# Designing a minibinder against a cyclin-like protein

Our target was a cyclin-like domain-containing protein from leotiomyceta: MAPISSAVGHLTNPLLTSQQLIQHRDYDSEDGQSIRYAQAQLTSVAGILLRLPQEVIAQAIVLLQRFLICTRPVDRENFSPRLQSAASIYLAAKSSATPVSPRSIVNVYGYLTSKASCLISLNPSGAPDQPDPTEYIVSEGTYEKERQRLFVCESTILAGLGFDTHVALPHGLALTYLQALGASTPTLCRRVFEHLNGGLLSPQWLYLTHQPNALAVAAIYLAAREIDVKLVEVNWWEVFDVDREDLGFLVLAFGSLENFAAVEREKWEGKALSLD

We began with this 94-residue minibinder: MSLREEARELVEEFLEDDDFIEFLARYVDDDDDDDDENVAKVREAARDIDKDELIEIVERALANEPDGSARDIGREVLYFALTNDEFLEKLRRR

Modelled complex:
Amino acid sequence: MAPISSAVGHLTNPLLTSQQLIQHRDYDSEDGQSIRYAQAQLTSVAGILLRLPQEVIAQAIVLLQRFLICTRPVDRENFSPRLQSAASIYLAAKSSATPVSPRSIVNVYGYLTSKASCLISLNPSGAPDQPDPTEYIVSEGTYEKERQRLFVCESTILAGLGFDTHVALPHGLALTYLQALGASTPTLCRRVFEHLNGGLLSPQWLYLTHQPNALAVAAIYLAAREIDVKLVEVNWWEVFDVDREDLGFLVLAFGSLENFAAVEREKWEGKALSLD
Amino acid sequence: MSLREEARELVEEFLEDDDFIEFLARYVDDDDDDDDENVAKVREAARDIDKDELIEIVERALANEPDGSARDIGREVLYFALTNDEFLEKLRRR
Repeated sequence: MAPISSAVGHLTNPLLTSQQLIQHRDYDSEDGQSIRYAQAQLTSVAGILLRLPQEVIAQAIVLLQRFLICTRPVDRENFSPRLQSAASIYLAAKSSATPVSPRSIVNVYGYLTSKASCLISLNPSGAPDQPDPTEYIVSEGTYEKERQRLFVCESTILAGLGFDTHVALPHGLALTYLQALGASTPTLCRRVFEHLNGGLLSPQWLYLTHQPNALAVAAIYLAAREIDVKLVEVNWWEVFDVDREDLGFLVLAFGSLENFAAVEREKWEGKALSLD
Repeated sequence: MSLREEARELVEEFLEDDDFIEFLARYVDDDDDDDDENVAKVREAARDIDKDELIEIVERALANEPDGSARDIGREVLYFALTNDEFLEKLRRR
């Protein structure tokens, strides 16, 4: 069930309840975290190839995550994780300044999940030395079938979200906070955005359980510590309305993403994780 | 080396790589017989293009930690970036 959106300001999101998290944990598959991570990776790379801005890609990932946790598995079992990703990109792009055609989406996703692409870490090894992405443009008949599946899946996602596609993102807040802290150097800004974008790939639902201000502050804290930037204010996170408990949790969660990715790479080395 | 520095090196390498330029030129001319002229057009366009956007796109792709080599990732991403309709339209206007 989609959250009630009428009370949410443009800088905040509806957050998951403890009951929703418990229910998801009870229904989650053994490989569920791997599938969600791979699905988010696929969404991010597809968006890059479609030339979508990072904010549109981030919106697509958050909408997909909301759909996954707020709907019953039986109500989405006819849509593969690959199709769910494609439909989320299509949905987010349609409401942006950069719409994309269904044909571009079908072609990009066909290529990314083929053996010719090396852009997704879960593809089989042996990608060709000189790939030609145009060789994987689908036939007209296949395109027509995939387009219809795309439209049905997008419709289902939108209905599952209660027709509320608003997503507040932490990226703008992070820049504003860095400027207020006198620390908006290119190096620190870039590292902060790397953490925020990595957090989208995390199977821990970080964007669904914490508001954008907490995400931004935690990314700044971690990035500043990593590159030895000293921030001038004692307990500066309190200025941005973030408590110590949320800060501590999110800093650990962001800091663990590299290790999680390494564990996933080892777990699936030489194996196939299908998103079909 | 940072991901941005690696992305910059890849972009600069591929935009001067004869094999890559010839690869792109095949998609500029569907029916033209003058392959040398098409390669020259693509090479000149590659010199004039703003590299900062290409560097950012390659950097973003490298950050996804794919199993392929950084060189293969850069090639795939730059191919998509440089064969979009906007780039091809600029070449056709010349």

The binder approached mainly through helices 4 and 5. Helix 4 lay against the target's V45, I48 and R51, while helix 5 met the target's Y111 and the loops around L119 and P131. Every structure and binding effect you'll encounter came from computation, not measurement. Each candidate was compared with the best design so far, which I'll call the baseline.

## 1. R60->L

Introducing R60->L into the binder sharply decreased its predicted affinity. This helix 4 arginine had rested against target I48 and hydrogen-bonded to target Q54 and the L52 backbone. With leucine, no reliable binding arrangement emerged. Its side chain cannot donate hydrogen bonds, which may explain the loss. We kept the baseline.

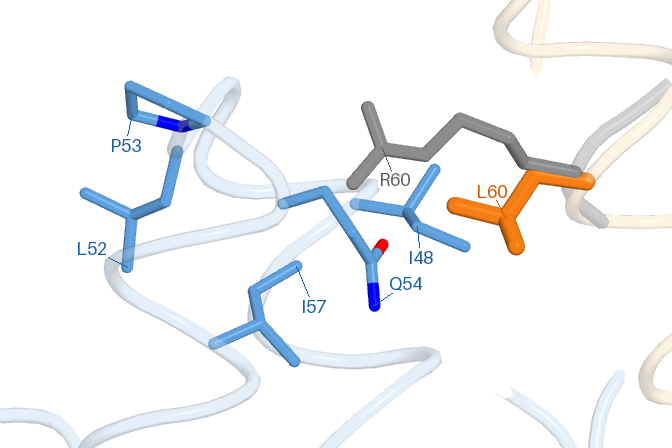
R60->L is laid onto the earlier pose, with the old side chain gray, the new one orange, and target residues including I48, L52 and Q54 blue. Only one of the repeated predictions is pictured each time, with dashes for its possible hydrogen bonds; some don't hold up in repeat predictions, and the text doesn't count them.

## 2. Y27->H

The Y27->H variant was predicted to leave the binder about as able to bind. On helix 2, tyrosine had hydrogen-bonded to target D132 and touched T134; histidine leaned on target P133 instead. Binder D67 also gained a salt bridge to target R265. Gains and losses perhaps cancelled, and the baseline stood.

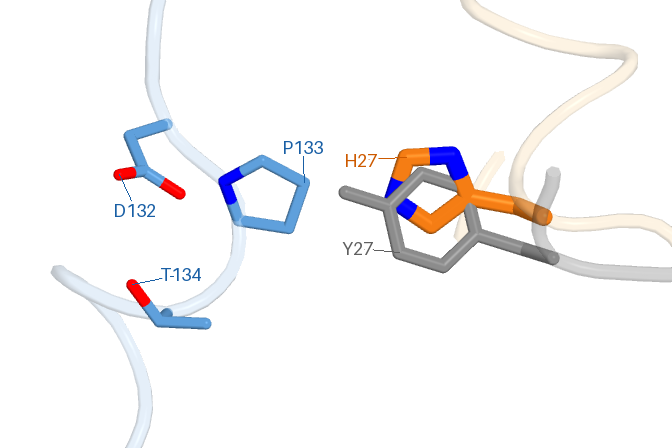
Y27->H appears beside target D132, P133 and T134.

## 3. R60->L/E76->W/V77->K

Here R60->L/E76->W/V77->K greatly lowered predicted binding. On helix 5, E76 had hydrogen-bonded to the target's Y111, S117 and C118 backbone, and V77 had touched target L119. The variant could not be placed with confidence. Since R60->L alone had already done that, we learned little about its companions. None was kept.

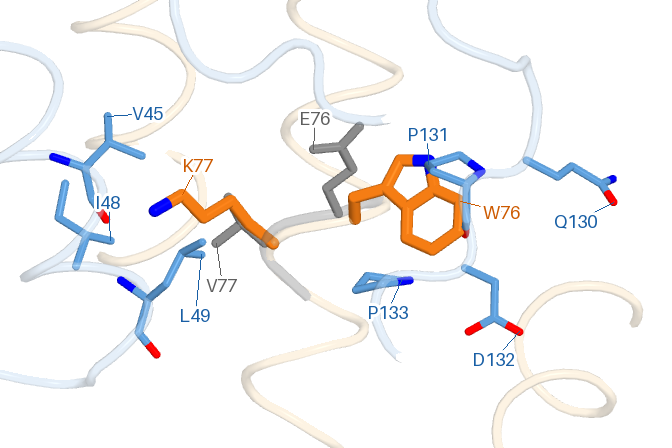
E76->W/V77->K is laid onto the earlier pose, with target I48, L49 and P131.

## 4. R75->I/E76->D/F80->V

The R75->I/E76->D/F80->V variant was modelled to bind the target worse. The pose shifted, and helix 5 made less contact. Binder I75 lacked arginine's hydrogen bond to the target's D129 backbone, though D76 still bonded to target Y111 and C118. Where F80 had spanned target L49, V108, Y111 and P133, the smaller valine reached only Y111. This candidate alone couldn't apportion the blame, and we set it aside.

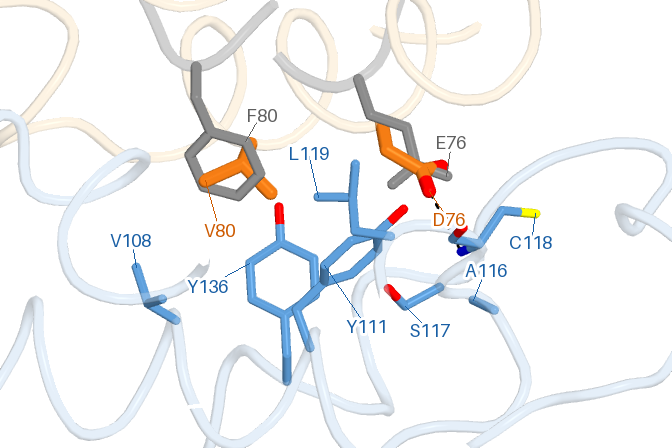
E76->D/F80->V is shown with target V108, Y111 and C118.

## 5. E76->D

Introducing E76->D by itself increased the binder's predicted affinity. Aspartate, one carbon shorter, gave up the hydrogen bond to target S117 but retained those to Y111 and the C118 backbone, and now nestled against C118. Binder N64 gained contact with target I48, and D67 paired with target R265. Perhaps the shorter acid let its neighbours settle better.

This became the baseline. It also suggested that the previous candidate's loss involved R75->I, F80->V or both.

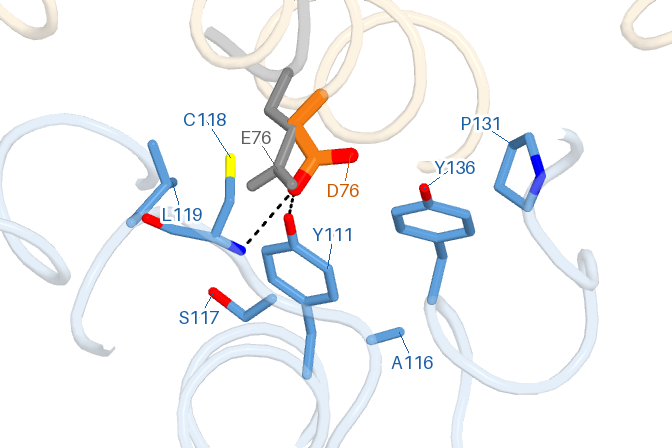
E76->D is shown among target Y111, S117, C118 and L119.

## 6. R60->Y

The R60->Y variant was expected to leave the binder far less able to bind. Arginine had still been touching target I48 and bonding to the L52 backbone, whereas tyrosine yielded no trustworthy pose. A rigid ring with a hydroxyl apparently couldn't replace that long, flexible donor. Arginine stayed.

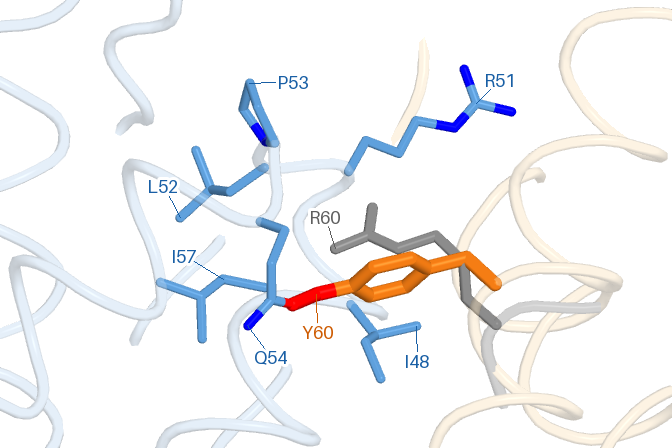
R60->Y appears with target I48, R51 and L52.

## 7. R75->Y/V77->T/A81->E

Here R75->Y/V77->T/A81->E lowered computed binding steeply. Along helix 5, Y75 found target P128 and E81 formed a salt bridge with target R51. But where V77 had sat against target L49 and L119, the more polar threonine only grazed L49. The pose moved, and binder D67 lost its bridge to target R265.

Notice that a new salt bridge was no guarantee. Lost hydrophobic contact may have outweighed it, though no replacement was isolated. The baseline remained.

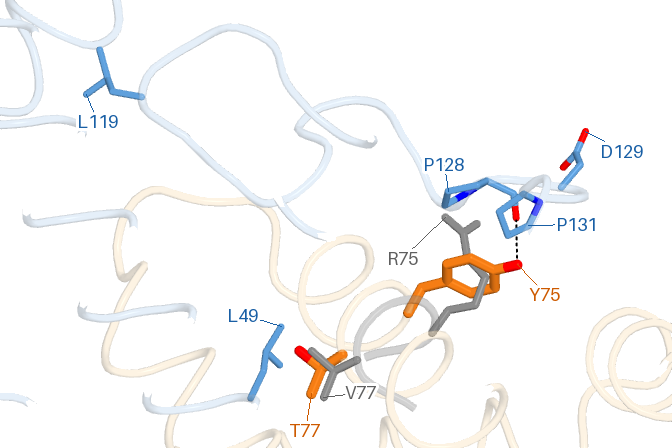
R75->Y/V77->T is shown with target L49, L119 and P128.

## 8. G68->I

The G68->I variant was predicted to bind the target better. Glycine, in the loop between helices 4 and 5, had made no lasting contact. Isoleucine reached target C118 and L119, plausibly burying more nonpolar surface. The pose adjusted, and binder D76 gained a hydrogen bond to target S117. We carried this forward.

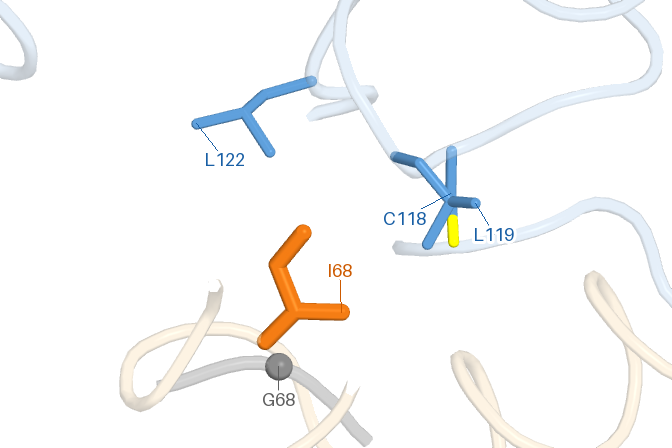
G68->I appears beside target C118, L119 and L122.

## 9. R26->T/E65->Q/Y79->V

Introducing R26->T/E65->Q/Y79->V increased the binder's modelled affinity. Position 26, on helix 2, had no consistent target contact before or after. In the loop, E65 had merely brushed the target, whereas neutral Q65 lay against target V45 and hydrogen-bonded to the L119 backbone. On helix 5, V79 kept target Y111 but surrendered tyrosine's contacts with P131 and Y136.

Glutamine offered a tempting explanation, but the credit belonged to the set, and all three entered the baseline.

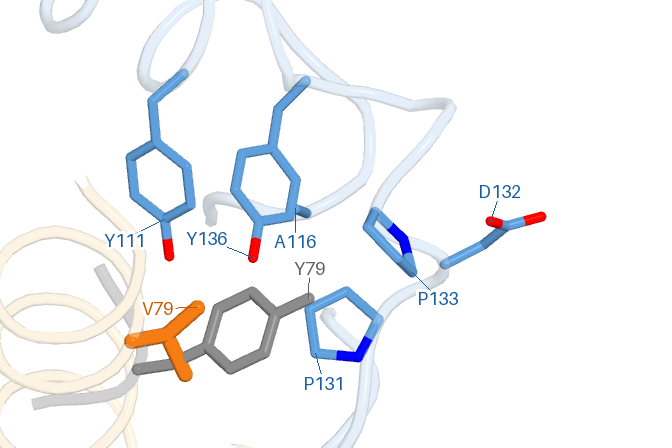
Y79->V is shown with target Y111, P131 and Y136.

## 10. Y27->L

The Y27->L variant was predicted to leave the binder better able to bind. By now, tyrosine touched target P133 and I137 and hydrogen-bonded to Y136. Leucine instead settled against target P131 and P133, whose nonpolar rings probably suited an aliphatic partner. Farther away, binder N84 and E86 picked up target N107 and R103, respectively. We adopted leucine.

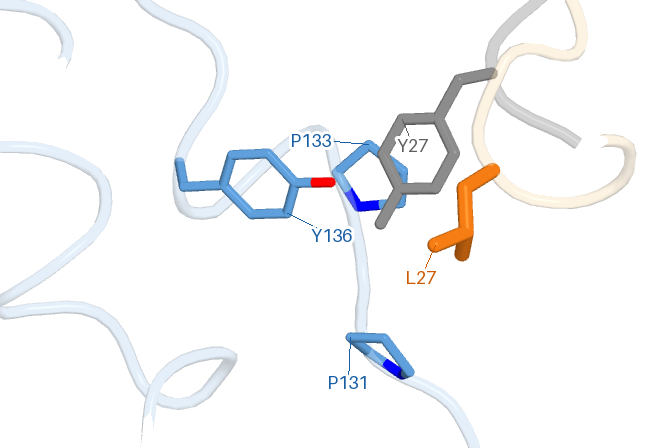
Y27->L appears with target P131, P133 and Y136, the old binder laid onto the new pose.

## 11. R60->I

Here R60->I lowered predicted binding drastically. Isoleucine preserved the contact with target I48 but lost the hydrogen bond to the L52 backbone. Binder N64 and T83 also lost their bonds to target S44 and Y136. Hydrophobic contact alone seemed insufficient at this position, so arginine remained.

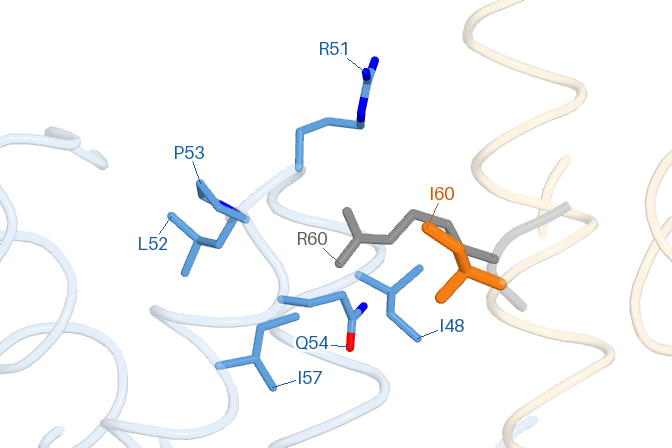
R60->I is shown beside target I48, L52 and Q54.

## 12. N84->S

The N84->S variant was computed to bind the target worse. Asparagine, in the loop after helix 5, had rested on target N107. Serine found no steady partner, presumably being too short, and binder E86 stopped leaning on target R103 and S104. We retained asparagine.

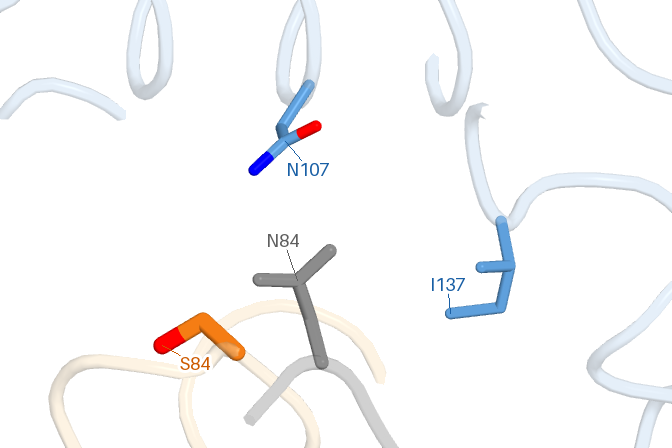
N84->S appears with target N107 and I137.

## 13. V79->M

Introducing V79->M left the binder's predicted affinity essentially unchanged. Valine had only skimmed target Y111 and Y136, while methionine made fuller contact with target Y111 and reached A116. The contacts didn't explain why that brought no benefit. The baseline kept valine.

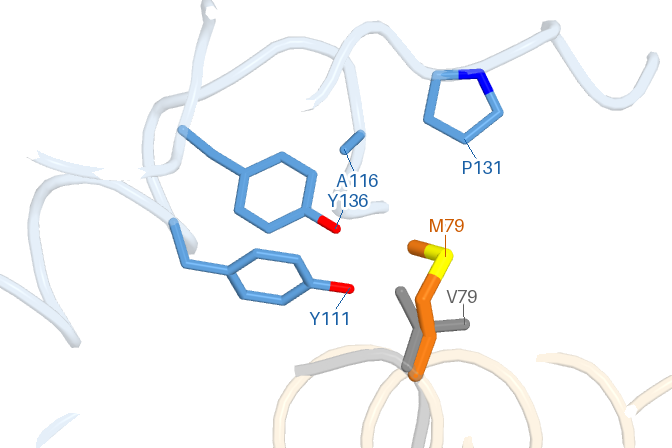
V79->M is shown among target Y111, A116 and Y136.

## 14. R60->W

The R60->W variant was expected to leave the binder much less able to bind. Where arginine had engaged target I48 and the L52 backbone, tryptophan produced no convincing complex. Its bulky ring probably couldn't reproduce arginine's hydrogen-bonding geometry, and we discarded it.

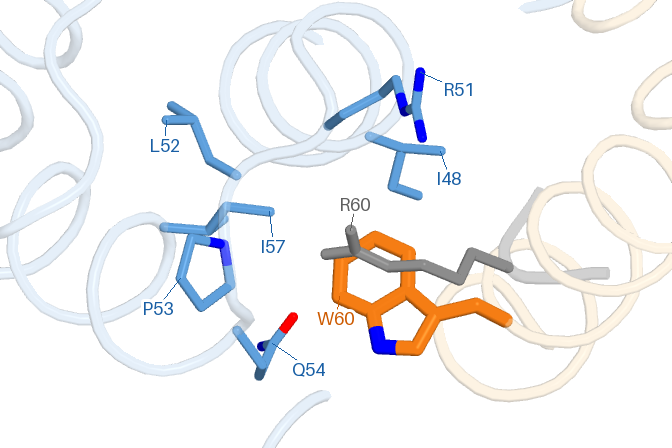
R60->W appears beside target I48, R51 and L52.

## What this target wanted

The best design was candidate 10, carrying R26->T/Y27->L/E65->Q/G68->I/E76->D/Y79->V. It was predicted to bind far better than the start, with a confidently modelled interface.

Its sequence was: MSLREEARELVEEFLEDDDFIEFLATLVDDDDDDDDENVAKVREAARDIDKDELIEIVERALANQPDISARDIGRDVLVFALTNDEFLEKLRRR

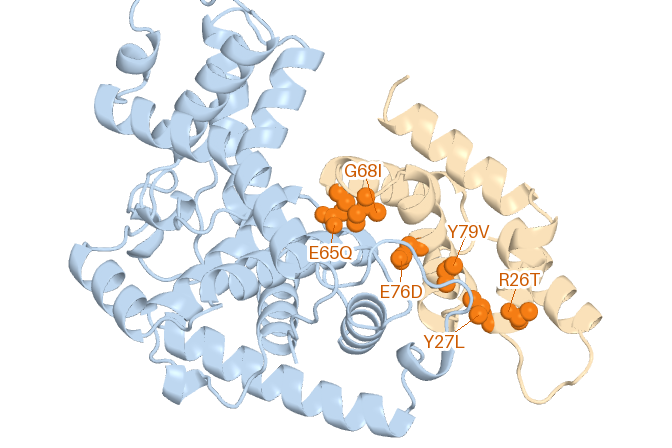
The whole final complex shows the target in pale blue, the binder in pale orange and the side chains that differ from the start as orange spheres.

So what should you take away? Above all, the predictions favored arginine at binder position 60, lying along target I48 and bonding to the L52 backbone. They favored a short acid at 76 for the target's Y111, S117 and C118, and aliphatic side chains at 68, against target C118 and L119, and at 27, against target P131 and P133. Asparagine at 84 was preferred beside target N107. Support for the binder's polar Q65, nonpolar V77 and aromatic F80 was less direct, coming only from combined replacements.

The predictions argued against leucine, isoleucine, tyrosine or tryptophan at binder position 60 and against shortening 84 to serine, and they offered no reward for histidine at 27 or methionine at 79.